# A minibinder for a bacterial SpoU-type methyltransferase

The target was a bacterial tRNA/rRNA methyltransferase SpoU type domain-containing protein.

Target sequence: MRRVELLFDAIRSPYDIAHIIQIARSIDAIVYTSGKGALPFDLPKVRSKVRSWNMKSDFSEIHYDTFEEAVDDLHAKGKYLLGTSGDAKRDFFKVNLPESRDVVMVFGTEATGLTKYKQALLDGMVKLPMDERKVDFLTLPIVTSAVAYELYRQFNYLD

Starting binder: GREELKRLIREVEALVDPAAVIYVKLTNIDEALMDLEEAAGSADAGEIRRLRRMQRAAQPEMAVVRKAAKAVDDRTGAVLEELARQ

A model of the two together, with the target as the first chain:
Amino acid sequence: MRRVELLFDAIRSPYDIAHIIQIARSIDAIVYTSGKGALPFDLPKVRSKVRSWNMKSDFSEIHYDTFEEAVDDLHAKGKYLLGTSGDAKRDFFKVNLPESRDVVMVFGTEATGLTKYKQALLDGMVKLPMDERKVDFLTLPIVTSAVAYELYRQFNYLD
Amino acid sequence: GREELKRLIREVEALVDPAAVIYVKLTNIDEALMDLEEAAGSADAGEIRRLRRMQRAAQPEMAVVRKAAKAVDDRTGAVLEELARQ
């Protein structure tokens, strides 16, 4: 089974982390984090929230001290790094993903997103289309779930 | 050029952490307000007013930091595009 892989840069919200754990466990995804300010997933507030959903809270992310270290290591392992941004021009649903490489979806912070420099380190950028007349943004857990499940569908249900 | 790019990168990255801290503060306030209303709201009117005051103070701060970060990041993008044409 081909696994979905997710990289979160500078994640700081225990609420978002709890939901990411739920998403990652539901499809057996691999989660990476980057940045010295990123919160570890093993926090009391995170454990409490996850347990409130009758779910085991033991989940391990793979942490990199900097975004550049994460990109360098994942590229050295042959992975294709695809960033998300509301400003991106390519529609995530229409992008052609590499068939022979693992794909890592990359997310920035809710407050500032992925900076342009960080975007330039990646293999590509996509957006999740939405009705911009009705909403200005989608929260990080919502974007993550939509993107992760589309990859999960493509990896395991298209053949 | 490249020296300007390095300066802009440092400048925008210096705003990322403060923006994230304010975002988490606002999220915590929202969660606390929702919890108080779920408890059938009642006797905590003073605490609700206090949380609303904290929210009103933090929202402009969030807007300022986001605007500053976006402005610097847009300039970073412009420099990156210029260097790519060279």
């Amino acid at each position: 089974m081909r696994r979905v892989e997710l990289l979160f840069d500078a994640i700081r919200s225990p609420y978002d982390i709890a939901h990411i754990i739920q998403i990652a466990r539901s499809i057996d995804a691999i989660v990476y984090t980057s940045g010295k300010g990123a919160l570890p997933f093993d926090l009391p507030k995170v454990r409490s929230k996850v347990r409130s959903w009758n779910m085991k809270s033991d989940f391990s992310e793979i942490h990199y001290d900097t975004f550049e270290e994460a990109v360098d290591d994942l590229h050295a392992k042959g992975k294709y790094l695809l960033g998300t941004s509301g400003d991106a021009k390519r529609d995530f649903f229409k992008v052609n993903l590499p068939e022979s490489r693992d794909v890592v979806m990359v997310f920035g912070t809710e407050a500032t997103g992925l900076t342009k420099y960080k975007q330039a380190l990646l293999d590509g950028m996509v957006k999740l289309p939405m009705d911009e007349r009705k909403v200005d943004f989608l929260t990080l857990p919502i974007v993550t779930s939509a993107v992760a499940y589309e990859l999960y569908r493509q990896f395991n249900y298209l053949d | 050029g490249r020296e300007e790019l390095k300066r802009l990168i440092r400048e925008v990255e210096a705003l990322v952490d403060p923006a994230a801290v304010i975002y988490v503060k606002l999220t915590n306030i929202d969660e606390a307000l929702m919890d108080l209303e779920e408890a059938a709201g009642s006797a905590d009117a003073g605490e609700i007013r206090r949380l609303r005051r904290m929210q009103r103070a933090a929202q402009p701060e969030m807007a300022v930091v986001r605007k500053a970060a976006k402005a610097v990041d847009d300039r970073t993008g412009a420099v990156l595009e210029e260097l790519a044409r060279q």

All structures and binding outcomes here were predicted by computation, not measured.

## Around the target's Arg12 and Lys116

The first design changed the binder's alanine 20 to glutamine and aspartate 73 to glutamate. Ala20 had rested against the target's Arg12, while Asp73 touched Thr115 and held Lys116 by a salt bridge and a backbone hydrogen bond. Modelled in complex, the variant seemed no different as a binder. Gln20 added hydrogen bonds to the target's Ala10, Glu110 and Ala111, but binder positions 73 and 74 lost their salt bridges to Lys116, perhaps cancelling the gain.

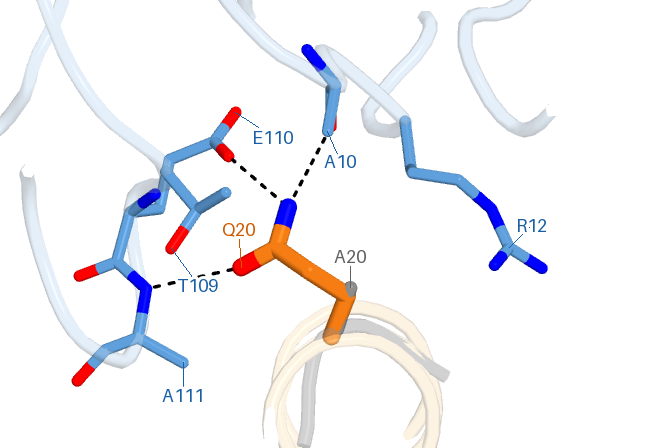
Alanine 20 to glutamine near the target's Arg12, Glu110 and Ala111, with the old side chain gray, the new orange and target residues blue. Dashes in these pictures mark polar contacts in a single prediction; the text counts only contacts that most of the models share.

The next design changed aspartate 17 to glutamate and asparagine 28 to glutamine. Asp17 had paired with the target's Arg12, and Asn28 had hydrogen-bonded to its Lys45. Binding was expected to be on par with that of the parent sequence, the best design so far. Glu17 kept the salt bridge while Gln28 only grazed Lys45, suggesting that hydrogen bond was dispensable.

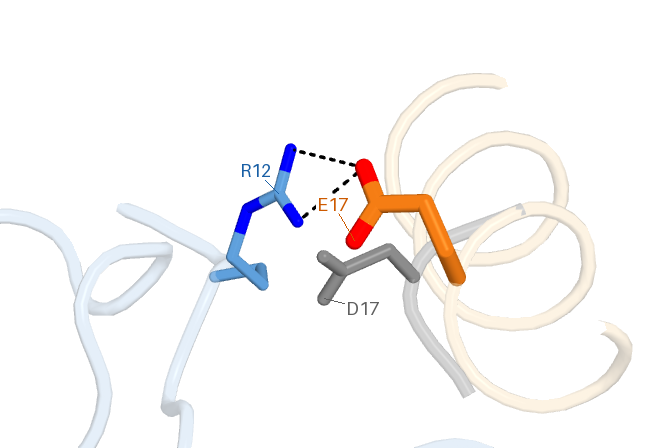
Aspartate 17 to glutamate beside the target's Arg12.

Isoleucine 9 to tyrosine and aspartate 73 to arginine altered residues lying against the target's Tyr117 and Lys116, respectively. Predicted affinity fell sharply. No reliable binding arrangement emerged; repulsion between Arg73 and Lys116, or the bulk of Tyr9, could have been responsible.

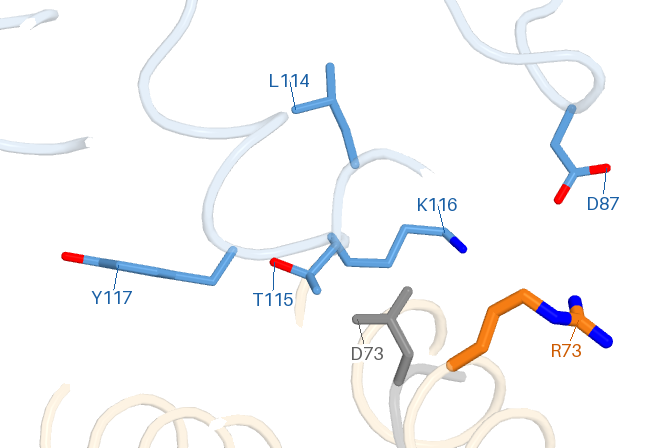
Aspartate 73 to arginine, overlaid on the parent's pose near the target's Thr115, Lys116 and Tyr117.

Glutamate 13 to phenylalanine and aspartate 17 to glutamate replaced the salt-bridge partners of the target's Lys118 and Arg12. The modelled complex appeared as stable as the parent's. Glu17 again held Arg12, while Phe13 found no lasting contact. New packing by the binder's Val16 and Met62 may have compensated.

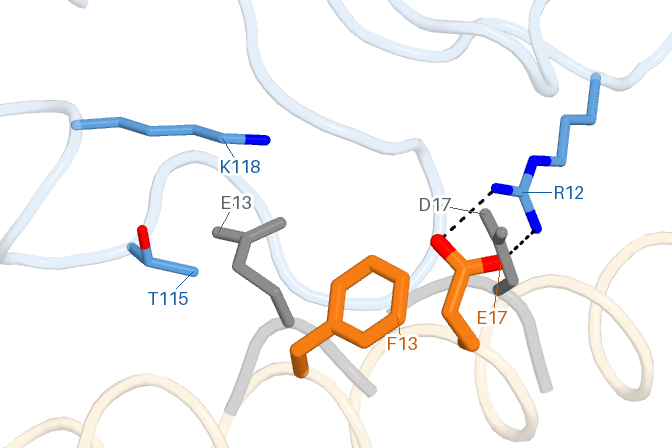
Glutamate 13 to phenylalanine and aspartate 17 to glutamate near the target's Lys118 and Arg12.

## The target's loop at Ala111 and the binder's outer positions

Arginine 66 to alanine was combined with aspartate 73 to glutamate. Arg66 had touched the target's Ala111 and hydrogen-bonded to its backbone, while Asp73 held Lys116. Predicted binding was severely impaired, and the binder could not be placed with confidence. Since Glu73 had been tolerated in another pairing, suspicion fell on Ala66, whose side chain cannot hydrogen-bond.

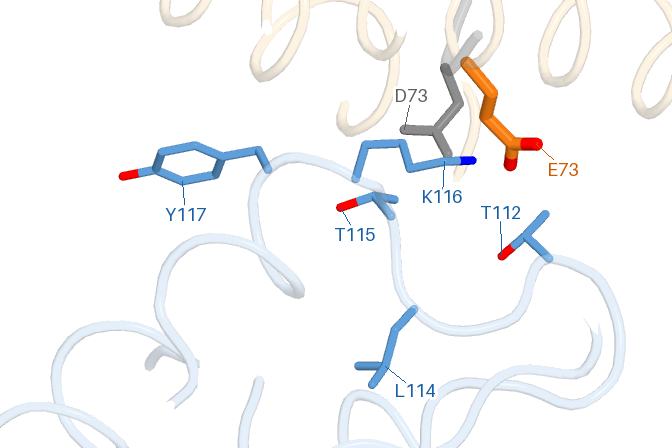
Aspartate 73 to glutamate, overlaid on the parent's pose near the target's Thr115 and Lys116.

Alanine 20 to serine and arginine 66 to glutamine revisited the contacts with the target's Arg12 and Ala111. Predicted recognition of the target was better, and this design became the parent sequence. Ser20 still lay against Arg12, Gln66 kept the backbone hydrogen bond, and the binder's Met62 now met Ala111. A shorter, neutral donor may have suited the loop, though neither substitution could be credited alone.

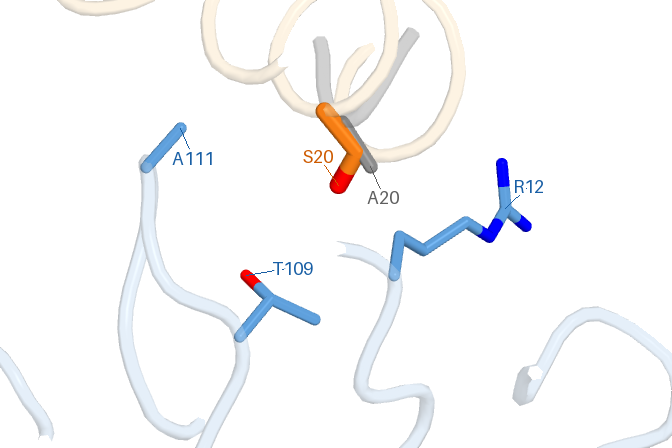
Alanine 20 to serine among the target's Arg12, Thr109 and Ala111.

Glutamate 37 to phenylalanine and alanine 71 to glycine changed two residues without steady target contacts. The modelled variant seemed to bind much like its parent. Both positions stayed clear of the interface, which probably explained the indifference.

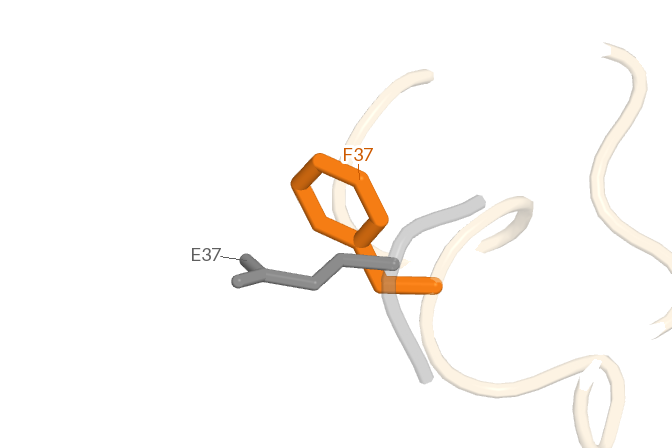
Glutamate 37 to phenylalanine, with no target residue close enough to draw.

## Along the binder's first helix

Aspartate 17 to lysine altered the partner of the target's Arg12, and leucine 80 to serine a residue covering its Lys116 and Tyr117. Binding was expected to be weaker than the parent's. Lys17 touched Arg12 without a salt bridge, Ser80 lost contact, and the binder's Glu31 released the target's Lys45. Like charges and lost hydrophobic packing were both plausible costs.

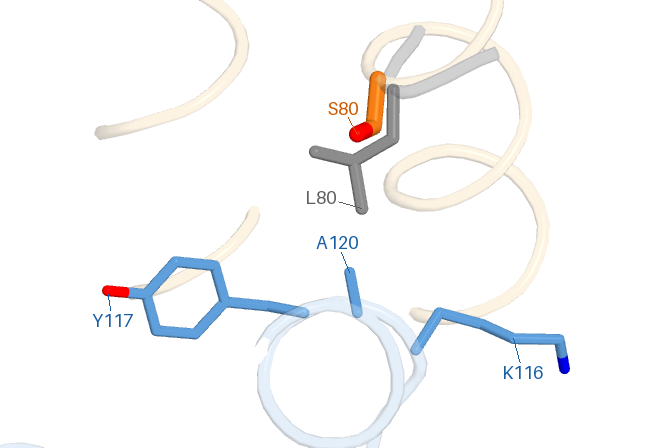
Leucine 80 to serine near the target's Lys116 and Tyr117.

Next came isoleucine 9 to leucine and tyrosine 23 to histidine. Ile9 had touched the target's Tyr117; Tyr23 had lain against its Ser13 and Glu110 and hydrogen-bonded to Asp16. Predicted affinity fell. Leu9 retained its contact, but His23 kept only Glu110, apparently too short to reach Asp16.

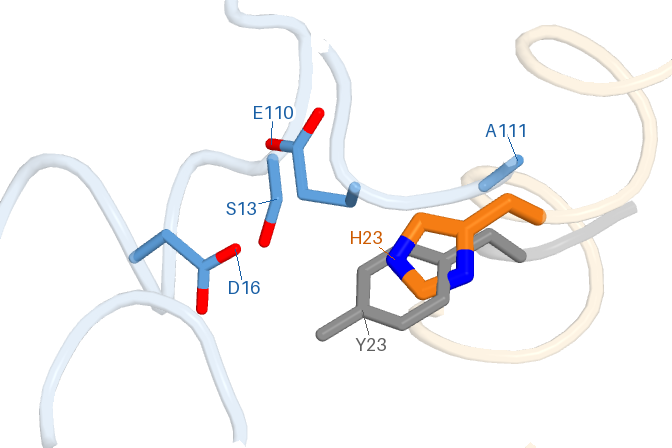
Tyrosine 23 to histidine among the target's Ser13, Asp16 and Glu110.

Glutamate 31 to alanine and glutamine 66 to aspartate replaced a salt-bridge partner of the target's Lys45 and the hydrogen-bond partner of its Ala111. The modelled complex appeared far less stable. Ala31 lost contact and Asp66 scarcely reached Ala111. Aspartate is short and cannot donate a hydrogen bond to a backbone carbonyl, which may have compounded the lost charge pair.

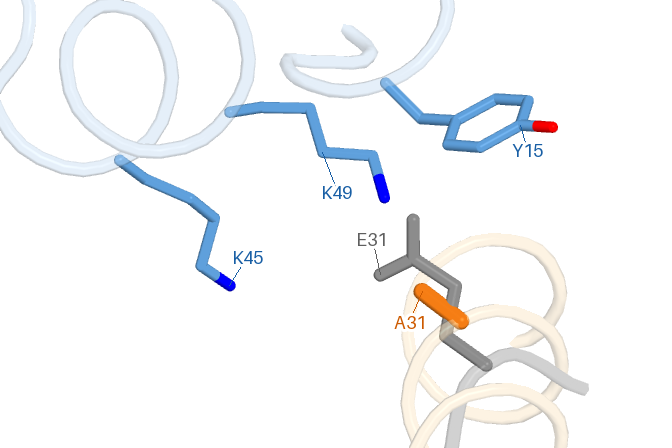
Glutamate 31 to alanine near the target's Tyr15, Lys45 and Lys49.

Isoleucine 9 to leucine, at the target's Tyr117, was then paired with tyrosine 23 to leucine, at its Asp16. Predicted binding was impaired. Leu9 still met Tyr117, and Leu23 touched Glu110 and Ala111 but could not hydrogen-bond to Asp16. Salt bridges to the target's Lys118 and Lys45 also disappeared. Tyrosine's hydroxyl seemed to matter, although Leu9 was present in both comparisons.

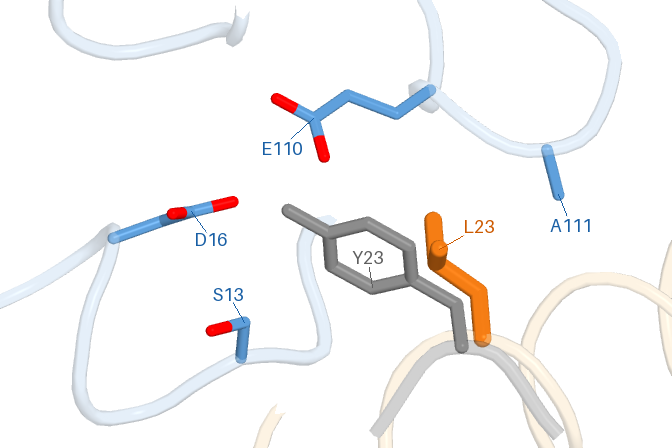
Tyrosine 23 to leucine near the target's Asp16, Glu110 and Ala111.

Alanine 19 to threonine and glutamate 31 to leucine changed a residue that grazed the target's Ala111 and Thr112 and one that paired with its Lys45. Predicted recognition was poorer. Thr19 settled against both loop residues and Leu31 against the target's Tyr15, but Lys45 lost its bonds to binder positions 31 and 28. Added packing apparently did not repay those polar contacts.

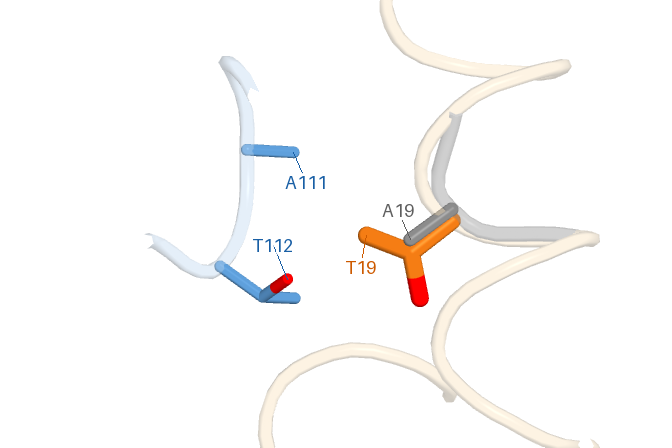
Alanine 19 to threonine beside the target's Ala111 and Thr112.

Tyrosine 23 to leucine and glutamine 66 to alanine replaced the residues hydrogen-bonded to the target's Asp16 and Ala111. In the model, this variant seemed a weaker binder. Both bonds vanished, as did the salt bridge to the target's Lys118. The decline was milder than in the earlier Ala66 design, so the cost of alanine probably depended on the accompanying residues.

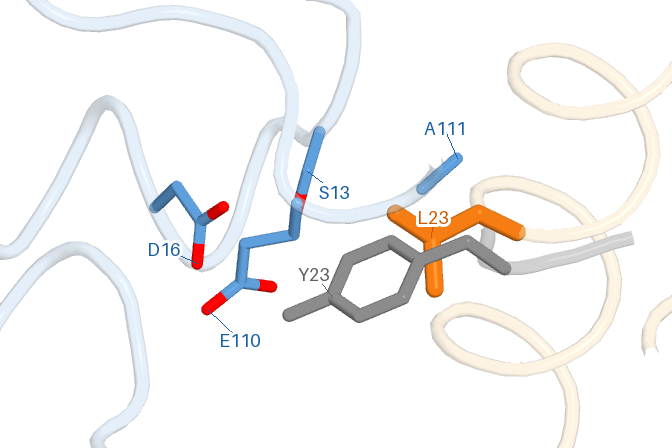
Tyrosine 23 to leucine among the target's Ser13, Asp16, Glu110 and Ala111.

## The binder's scaffold and second helix

Proline 18 to glutamate and alanine 71 to glycine involved residues with no lasting hold on the target. Binding was expected to be stronger, and this design became the parent sequence. Neither new residue gained a steady contact, so contacts did not explain the result. Removing a proline may have relaxed the first helix; Gly71 had brought no gain in its earlier pairing.

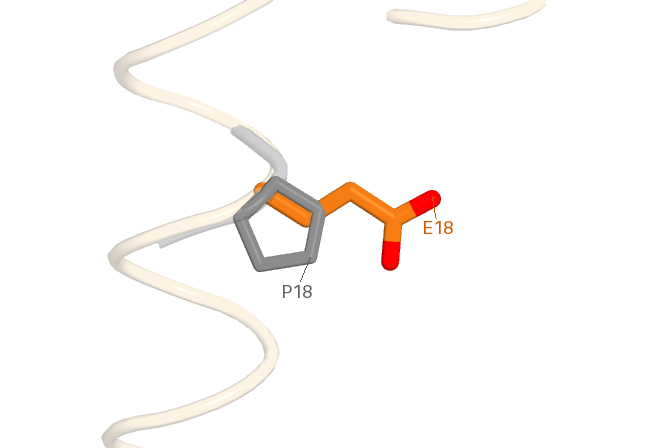
Proline 18 to glutamate, with no target residue close enough to draw.

Alanine 45 to leucine changed a binder residue away from the interface, and threonine 76 to isoleucine one that brushed the target's Tyr117. Predicted affinity held steady. Leu45 remained uninvolved and Ile76 packed against Tyr117, a contact that seemed to add little.

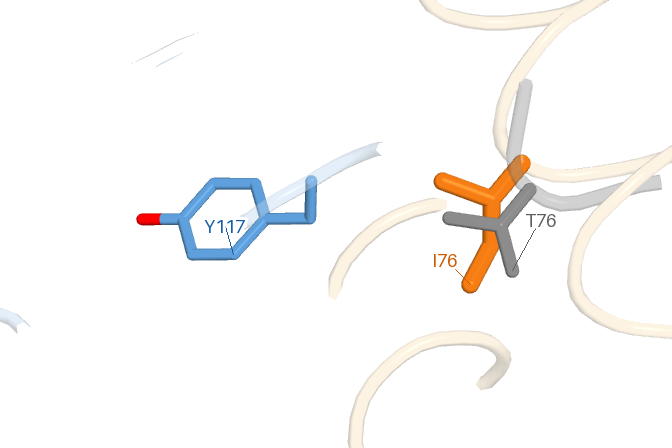
Threonine 76 to isoleucine beside the target's Tyr117.

Threonine 76 to isoleucine, near the target's Tyr117, was also combined with proline 60 to alanine, outside the interface. The modelled complex appeared as stable as the parent's. Ile76 again met Tyr117, while the binder's Ser20 and Leu80 slipped from the target's Arg12 and Lys116. Removing a proline was evidently no general remedy.

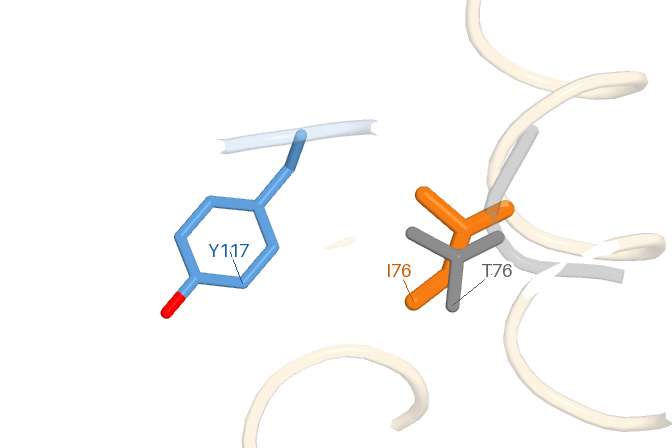
Threonine 76 to isoleucine, from the design with Ala60, beside the target's Tyr117.

Aspartate 73 to lysine and glycine 77 to isoleucine altered residues that, respectively, held and grazed the target's Lys116. Predicted binding was severely impaired, with no dependable placement of the binder. As with Arg73, a positive charge facing Lys116 was a likely cause, though Ile77 may also have crowded the site.

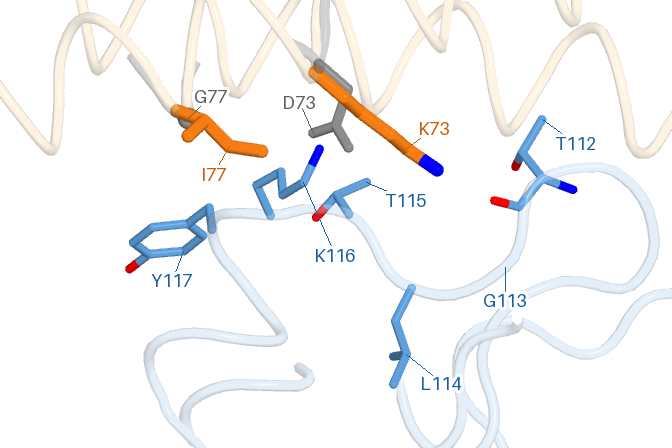
Aspartate 73 to lysine and glycine 77 to isoleucine, overlaid on the parent's pose near the target's Thr115, Lys116 and Tyr117.

Valine 16 to leucine and glutamine 66 to aspartate changed residues that touched the target's Thr109 and hydrogen-bonded to its Ala111. Predicted recognition was far poorer. Leu16 shifted to the target's Thr112, and Asp66 again lacked the backbone hydrogen bond. Two steep declines with different partners implicated Asp66.

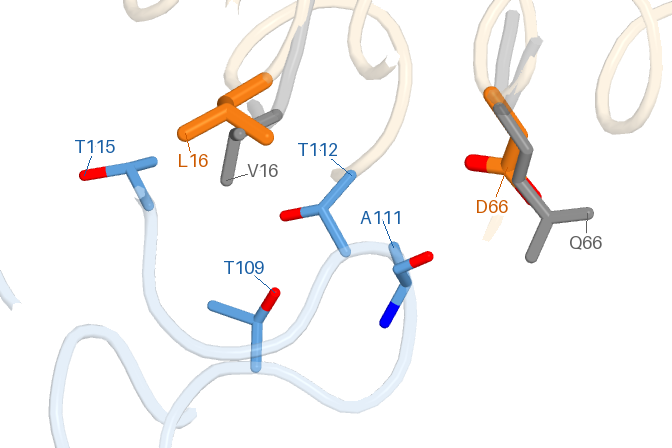
Valine 16 to leucine and glutamine 66 to aspartate near the target's Thr109, Ala111 and Thr112.

## What the target asks of a binder

The best design carried proline 18 to glutamate, alanine 20 to serine, arginine 66 to glutamine and alanine 71 to glycine. It was predicted to bind better than the starting sequence, through a confidently modelled interface.

Final binder: GREELKRLIREVEALVDEASVIYVKLTNIDEALMDLEEAAGSADAGEIRRLRRMQRAAQPEMAVVQKAAKGVDDRTGAVLEELARQ

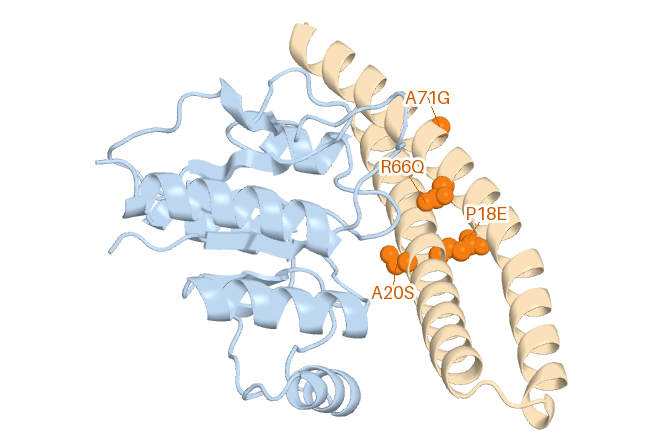
The final complex, with the target pale blue, the binder pale orange and side chains that differ from the start as orange spheres.

Although substitutions were only tested in pairs, the predictions favored a hydrogen-bond donor such as glutamine at binder position 66, reaching the target's Ala111 backbone, and tyrosine at 23, reaching its Asp16. They favored acidic side chains at 17, 31 and 73, facing the target's Arg12, Lys45 or Lys49, and Lys116. The best design also kept hydrophobic Ile9 and Leu80 against the target's Tyr117, with a small serine at 20 and glutamate in place of proline at 18.

The predictions argued against positive charges at 17 or 73, aspartate or alanine at 66, and trading the polar contacts at 23 or 31 for hydrophobic packing.